Mutating a nanobody against a HicB family antitoxin

The starting design is a 119-residue nanobody modelled against a HicB family antitoxin from Lactiplantibacillus mudanjiangensis. All structures and effects described here are computed predictions about the interface, not measurements.

Target sequence: MTETWRVYPVIMSYVPANQPTPYLVEIPAFQGETQGRSVADGMRQARTYMGLAASELIVRGKEVPASETHLPVVSAPTIVTLVEVEIGQV

Starting nanobody: QVQLQESGGGLVQAGGSLRLSCAASGTIFFLSNMGWYRQAPGKQREWVAGINNGGTTNYADFVKGRFTISRDNAKNTVFLQMNSLKPEDTAVYYCNRFRWRTGEPDGPWGKGTQVTVSS

Predicted starting complex, target first:
């Protein structure tokens, strides 16, 4: 089966000194990072990051990471969630 | 394959200014955090300044107020404006991708660009 939509863990940490985007966002499946203005913005930025990174991997003939549903263990107040991304969307 | 090409170095008198450029290829530049490092002879390479993919900047204490990092995503280029240069700023300057949280470089090194500040 071809999987068009995949899910990946995203870890967000609140760093108030990092204004205007105090939410630092880790994206382990792509060894990536970004940031956001809020939790919701951080999730949107992560989705955008992963979509663009996946498209670049495809263009270069590289494998896109398989979906990962196992969330890393984190300590409050760090936030971890799954973010869905459409593979092949540019 | 990431490739980095630094330029803009040279010889300048103390108090002078230089603007360094770094052209990046083989990476998705606008997703990358970009930073400048320097290495003086016989010393370890040290972080100078960084700019994340959202445009937020951070600086090492020894250059804060004198150096300005910027980026032009359309040209895949990061810049370092260096003002009020001192002889202790003499070093080879390198750009690289880096991890914003830790400051650790995350790509290969280019050849660098020599900055020499005379007294």
């Amino acid at each position: 089966m071809t999987e068009t939509w995949r899910v990946y863990p995203v870890i967000m940490s609140y760093v108030p000194a990092n204004q205007p985007t105090p939410y630092l966002v880790e994206i382990p499946a792509f060894q990536g990072e970004t940031q956001g203005r809020s939790v919701a913005d951080g999730m949107r930025q992560a989705r955008t990051y992963m979509g663009l990174a996946a498209s670049e991997l495809i263009v270069r003939g590289k494998e896109v990471p398989a979906s990962e549903t196992h969330l890393p263990v984190v300590s409050a107040p760090t936030i971890v969630t799954l973010v869905e991304v459409e593979i092949g969307q540019v | 394959q990431v490739q980095l090409q630094e330029s803009g170095g040279g010889l300048v008198q103390a108090g002078g200014s230089l603007r360094l450029s770094c052209a990046a290829s083989g990476t998705i530049f606008f997703l990358s955090n970009m930073g400048w490092y320097r290495q003086a002879p016989g010393k370890q390479r040290e972080w100078v300044a960084g700019i994340n993919n959202g445009g937020t900047t951070n600086y090492a204490d020894f250059v804060k107020g004198r150096f300005t990092i910027s980026r032009d995503n359309a040209k895949n280029t990061v810049f370092l404006q260096m003002n009020s240069l001192k002889p202790e700023d003499t070093a080879v300057y390198y750009c690289n991708r880096f991890r914003w949280r830790t400051g650790e470089p995350d790509g290969p090194w280019g050849k660098g660009t020599q900055v020499t500040v005379s007294s």

Numbering is sequential along each chain, with no antibody scheme. The binder's CDR1 lies against the target's helical residues Tyr49, Leu52 and Glu56, and CDR2 hydrogen-bonds to the target's Glu33 and Gln35. In CDR3, Arg99 and Arg101 form salt bridges with the target's Glu33 and Glu26, while Trp100 rests on the target's Leu24. Each design mutates the baseline, the best binder so far.

Do isoleucine 28 to proline and arginine 99 to glycine make the nanobody bind better?

Prediction: No, it binds far worse. In the baseline, Ile28 packs against the target's Glu56, and Arg99 bonds to the target's Glu33 and Gln31 backbone. The mutant has no reliable pose, and either mutation could be responsible.

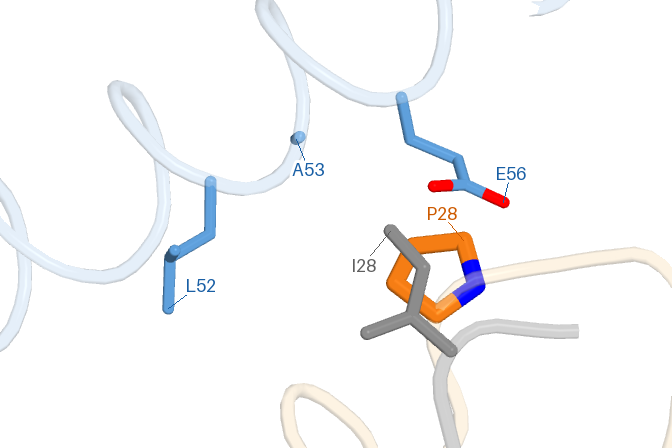
Isoleucine 28 to proline near the target's Leu52, Ala53 and Glu56, with the old side chain gray, the new orange and target residues blue. Only one of the repeated predictions is pictured each time, with dashes for its possible hydrogen bonds; the description keeps to bonds found in a majority of the models.

How does isoleucine 28 to aspartate affect the bound state?

Prediction: It is strongly destabilised, leaving the pose uncertain. Aspartate probably packs poorly here and is repelled by the target's negatively charged Glu56.

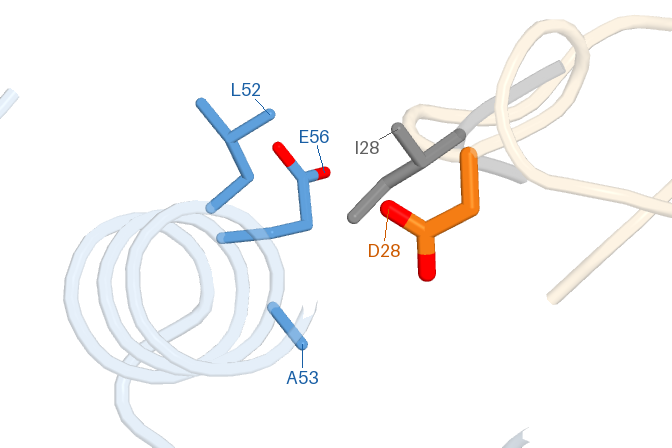
Isoleucine 28 to aspartate, overlaid on the earlier pose, near the target's Leu52, Ala53 and Glu56.

Is phenylalanine 98 to histidine neutral for binding?

Prediction: No, it is detrimental. Phe98 only grazes the target's Glu33, so contacts do not explain why the mutant cannot be placed confidently. The ring may support CDR3 itself.

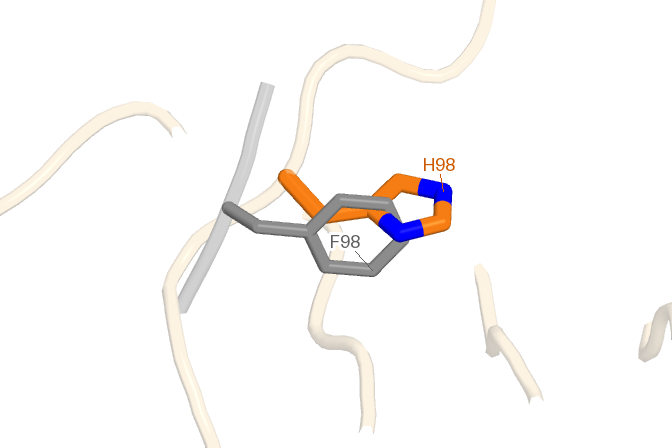
Phenylalanine 98 to histidine, with no target residue close enough to draw.

If the binder carries glycine 103 to lysine, does binding get stronger?

Prediction: Yes, it strengthens, and this design becomes the baseline. Neither residue at this CDR3 position touches the target consistently, so any influence, perhaps through loop stiffness or charge, seems indirect.

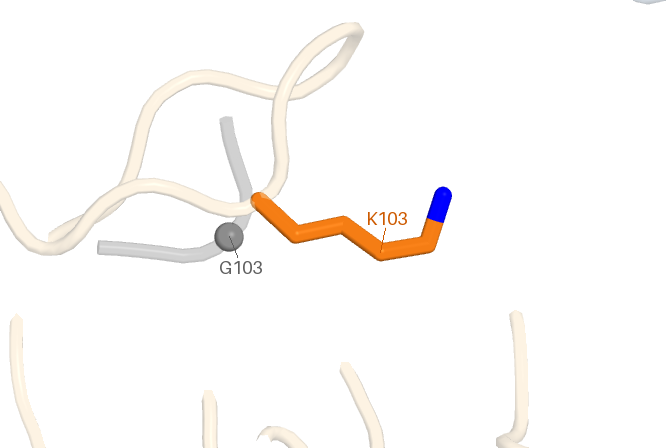
Glycine 103 to lysine, with no target residue near enough to show.

Does arginine 99 to tyrosine improve binding?

Prediction: No, binding is much worse, with no dependable pose. Arg99 lies against the target's Glu33, and a rigid, uncharged ring probably suits that acidic spot poorly.

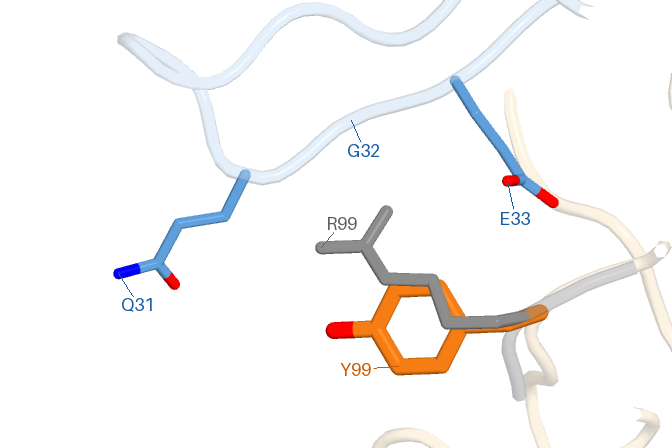
Arginine 99 to tyrosine beside the target's Gln31, Gly32 and Glu33.

What do leucine 31 to threonine and arginine 99 to asparagine do to the bound state?

Prediction: They destabilise it greatly, and the pose is unresolved. Leu31 in CDR1 packs against the target's Tyr49, Leu52 and Ala53, and Arg99 against its Glu33. Both shorter, polar replacements may fail to reach, but their effects cannot be separated.

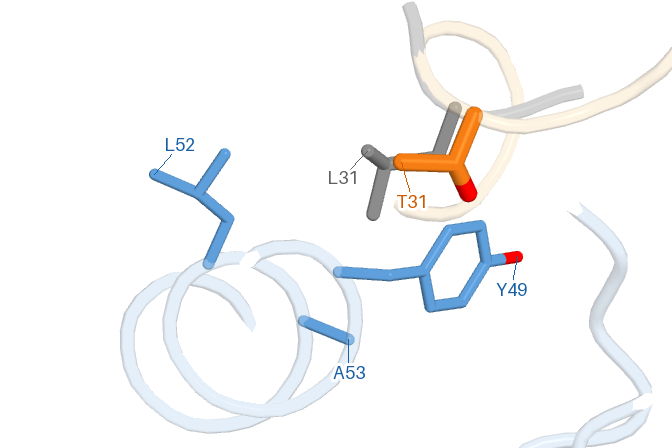
Leucine 31 to threonine, overlaid on the earlier pose, near the target's Tyr49, Leu52 and Ala53.

Is phenylalanine 30 to isoleucine a neutral change?

Prediction: No, it harms binding. Phe30 in CDR1 rests on the target's Leu52, whereas the mutant finds no convincing placement. Hydrophobicity without the flat ring is apparently not enough.

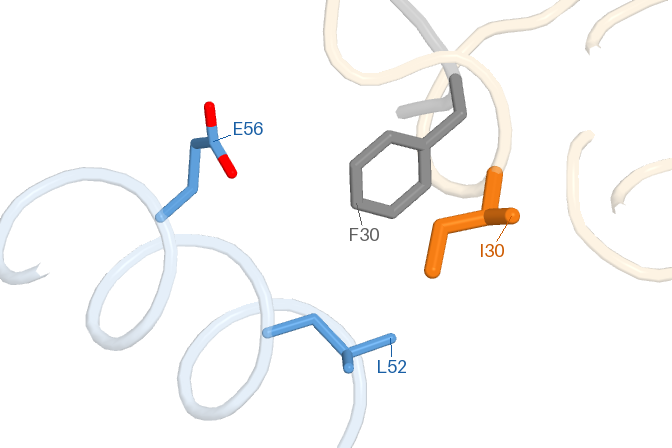
Phenylalanine 30 to isoleucine near the target's Leu52 and Glu56.

With arginine 101 to leucine, does binding strengthen?

Prediction: No, it stays about the same, so the baseline keeps Arg101. Both residues pack on the target's Leu24, and leucine also reaches the target's Val15. Charge seems dispensable here.

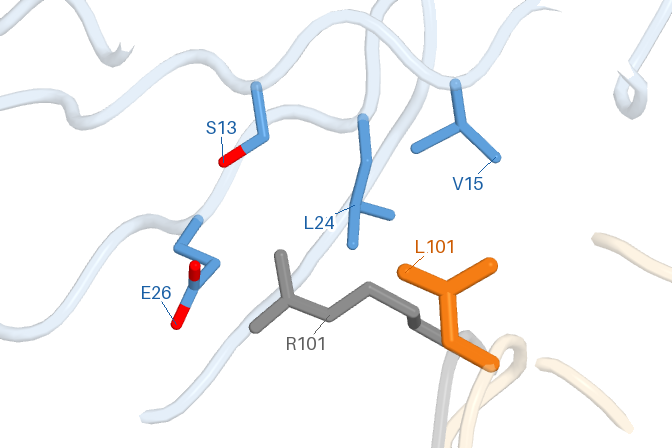
Arginine 101 to leucine among the target's Ser13, Val15, Leu24 and Glu26.

Do leucine 31 to isoleucine and asparagine 33 to serine make the nanobody bind better?

Prediction: No, it binds worse. Ile31 keeps the target's Tyr49, exchanges Leu52 and Ala53 for Thr48, and makes a backbone hydrogen bond to Thr34. Ser33 bonds to the target's Gln35, where Asn33 bonds to Glu33. The binder's Ile28 also moves from the target's Glu56 to Tyr49, suggesting that the pair shifts CDR1 into a poorer fit.

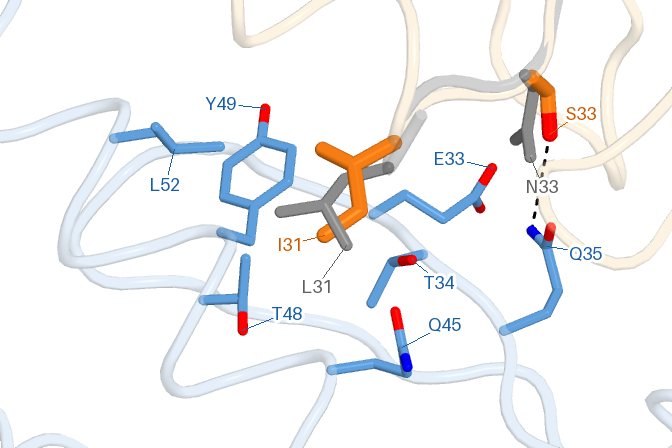
Leucine 31 to isoleucine and asparagine 33 to serine, with the old binder overlaid on the new pose, near the target's Glu33, Gln35, Tyr49 and Leu52.

How would you characterise the impact of asparagine 52 to threonine and arginine 99 to threonine?

Prediction: The bound state is severely destabilised and its geometry uncertain. Asn52's hydrogen bond to the target's Gln35 and Arg99's contact with its Glu33 are both at stake, so neither mutation can be singled out.

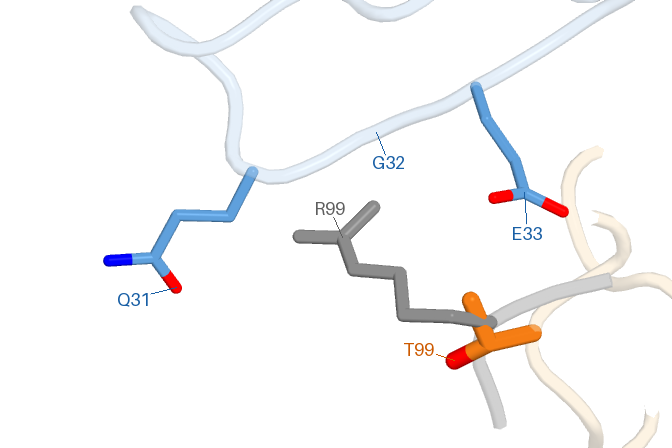
Arginine 99 to threonine beside the target's Gln31, Gly32 and Glu33.

Are leucine 31 to tryptophan and glycine 54 to aspartate neutral together?

Prediction: No, they are very detrimental, and no trustworthy pose emerges. Tryptophan may crowd the helical patch that Leu31 fits, or aspartate may place an unwelcome charge where Gly54 skims the target's Gln35.

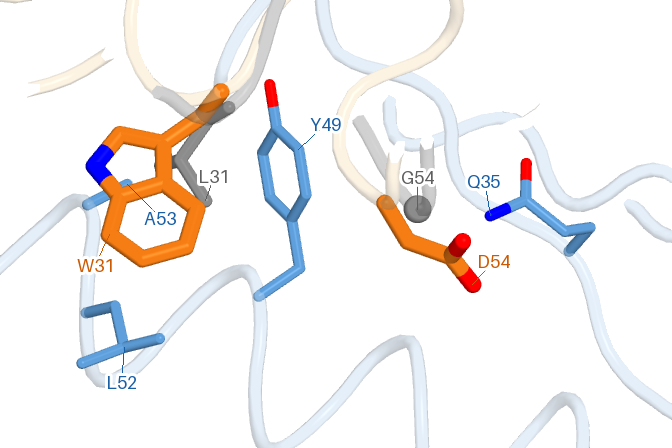
Leucine 31 to tryptophan and glycine 54 to aspartate, overlaid on the earlier pose, near the target's Gln35, Tyr49, Leu52 and Ala53.

If the binder carries glycine 54 to alanine and glutamate 104 to threonine, is binding stronger?

Prediction: Yes, and both mutations enter the baseline. Ala54 in CDR2 only brushes the target's Gln35, as glycine does, and position 104 in CDR3 has no lasting contact before or after. The contacts leave the gain unexplained.

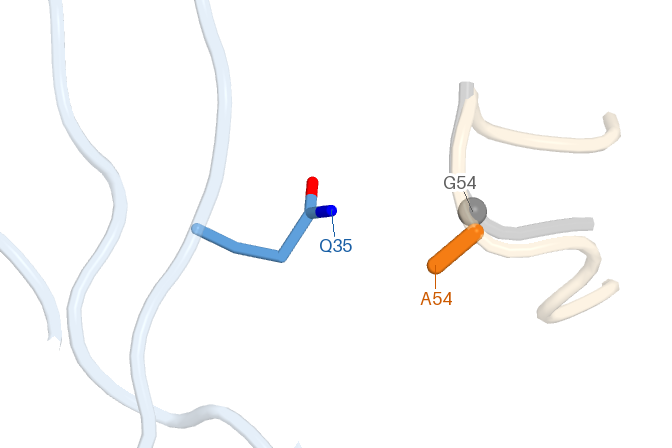
Glycine 54 to alanine beside the target's Gln35.

Does alanine 54 to leucine improve binding?

Prediction: Yes, binding goes up, giving a new baseline. Leu54 packs against the target's Gln35 and Gln45, probably filling space that alanine leaves empty. The binder's Trp100 also gains contact with Gln35, although its Asn53 loses a hydrogen bond there.

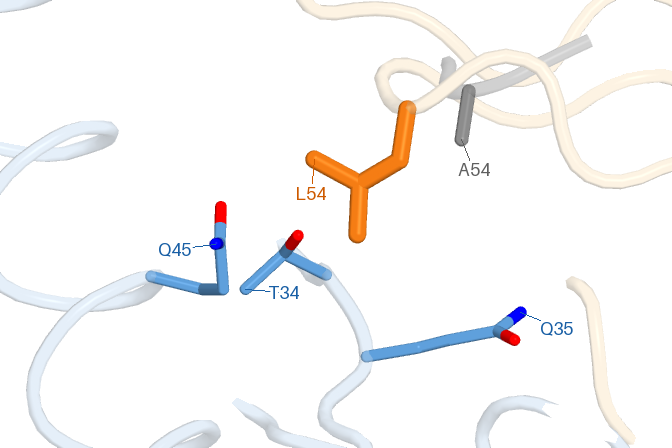
Alanine 54 to leucine near the target's Thr34, Gln35 and Gln45.

What is the effect of leucine 54 to asparagine on the bound state?

Prediction: It is strongly destabilised. Asn54 makes only glancing contact with the target's Thr34, Gln35 and Gln45. The binder's Asn53 also loses its bond to Thr34, and Arg99 lets go of the target's Gln31 and Glu33. The residues are similar in size, so nonpolar packing appears to matter, even against glutamines.

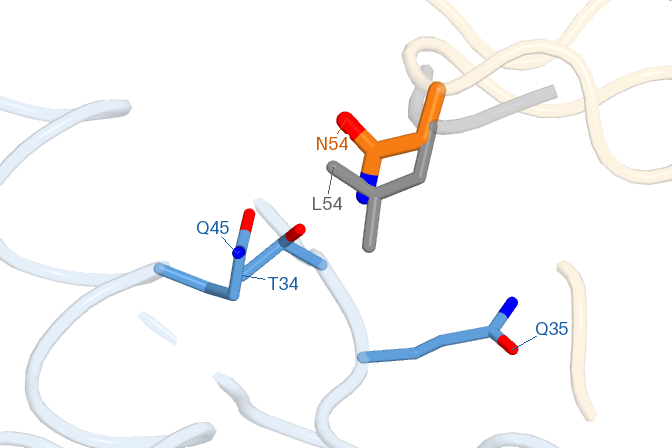
Leucine 54 to asparagine near the target's Thr34, Gln35 and Gln45.

Is phenylalanine 30 to tyrosine neutral for binding?

Prediction: No, it is detrimental. Tyr30 still rests on the target's Leu52, and the binder's Asn52 and Thr56 gain packing on the target's Gln35 and Pro20. These contacts do not account for the loss, though the hydroxyl may be costly to bury.

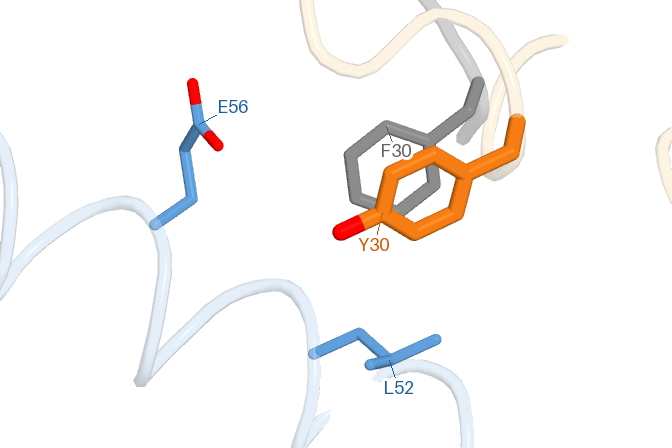
Phenylalanine 30 to tyrosine near the target's Leu52 and Glu56.

With asparagine 33 to arginine, does binding get stronger?

Prediction: No, it weakens sharply, and the pose is in doubt. Asn33 hydrogen-bonds to the target's Glu33. Arginine offers a complementary charge but is probably too long for the space.

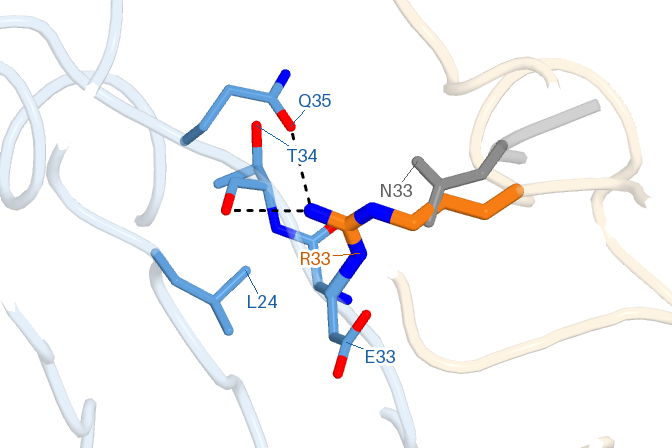
Asparagine 33 to arginine among the target's Leu24, Glu33, Thr34 and Gln35.

Do threonine 27 to isoleucine and threonine 56 to asparagine make the nanobody bind better?

Prediction: Yes, binding improves, and both are kept. Position 27 in CDR1 only skims the target's Arg60 either way. In CDR2, Asn56 turns threonine's faint contacts into packing on the target's Pro20 and a hydrogen bond to its Thr21. That may explain the gain, but neither mutation is tested alone.

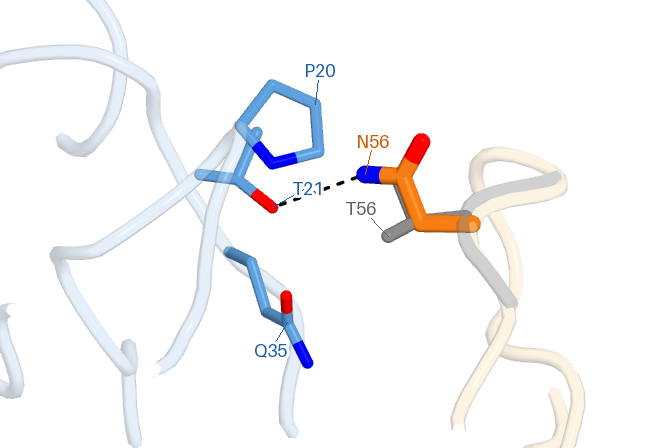
Threonine 56 to asparagine near the target's Pro20, Thr21 and Gln35.

This design is the best overall, carrying Ile27, Leu54, Asn56, Lys103 and Thr104. It is predicted to bind far better than the start, with a confidently modelled interface.

Final nanobody: QVQLQESGGGLVQAGGSLRLSCAASGIIFFLSNMGWYRQAPGKQREWVAGINNLGNTNYADFVKGRFTISRDNAKNTVFLQMNSLKPEDTAVYYCNRFRWRTKTPDGPWGKGTQVTVSS

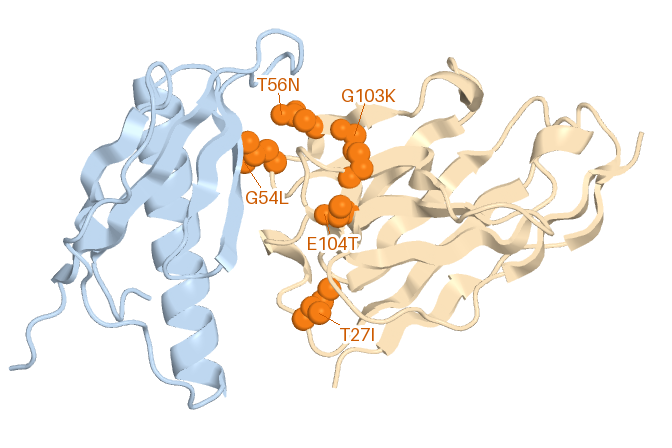
The final complex, with the target pale blue, the binder pale orange and side chains that differ from the start as orange spheres.

What does this target want from a binder? Against its helical surface from Tyr49 to Glu56, the predictions favor the binder's hydrophobic Ile28, Phe30 and Leu31. At the target's Glu33, they favor a compact hydrogen-bonding Asn33 and a long, positive Arg99. The binder's Trp100, never mutated, also bonds there and packs on the target's Leu24, where position 101 accepts arginine or leucine.

In CDR2, the modelled interface pairs nonpolar Leu54 with the target's Gln35, while Asn52, Asn53 and Asn56 hydrogen-bond to the target's Gln35, Thr34 and Thr21. With little or no direct contact, Phe98 and Lys103 are also favored.

The predictions argue against an acid at binder position 28, isoleucine or tyrosine at 30, arginine's bulk at 33 and polar asparagine at 54. Every design replacing Leu31 or Arg99 also fares worse, though most of those carry a second mutation.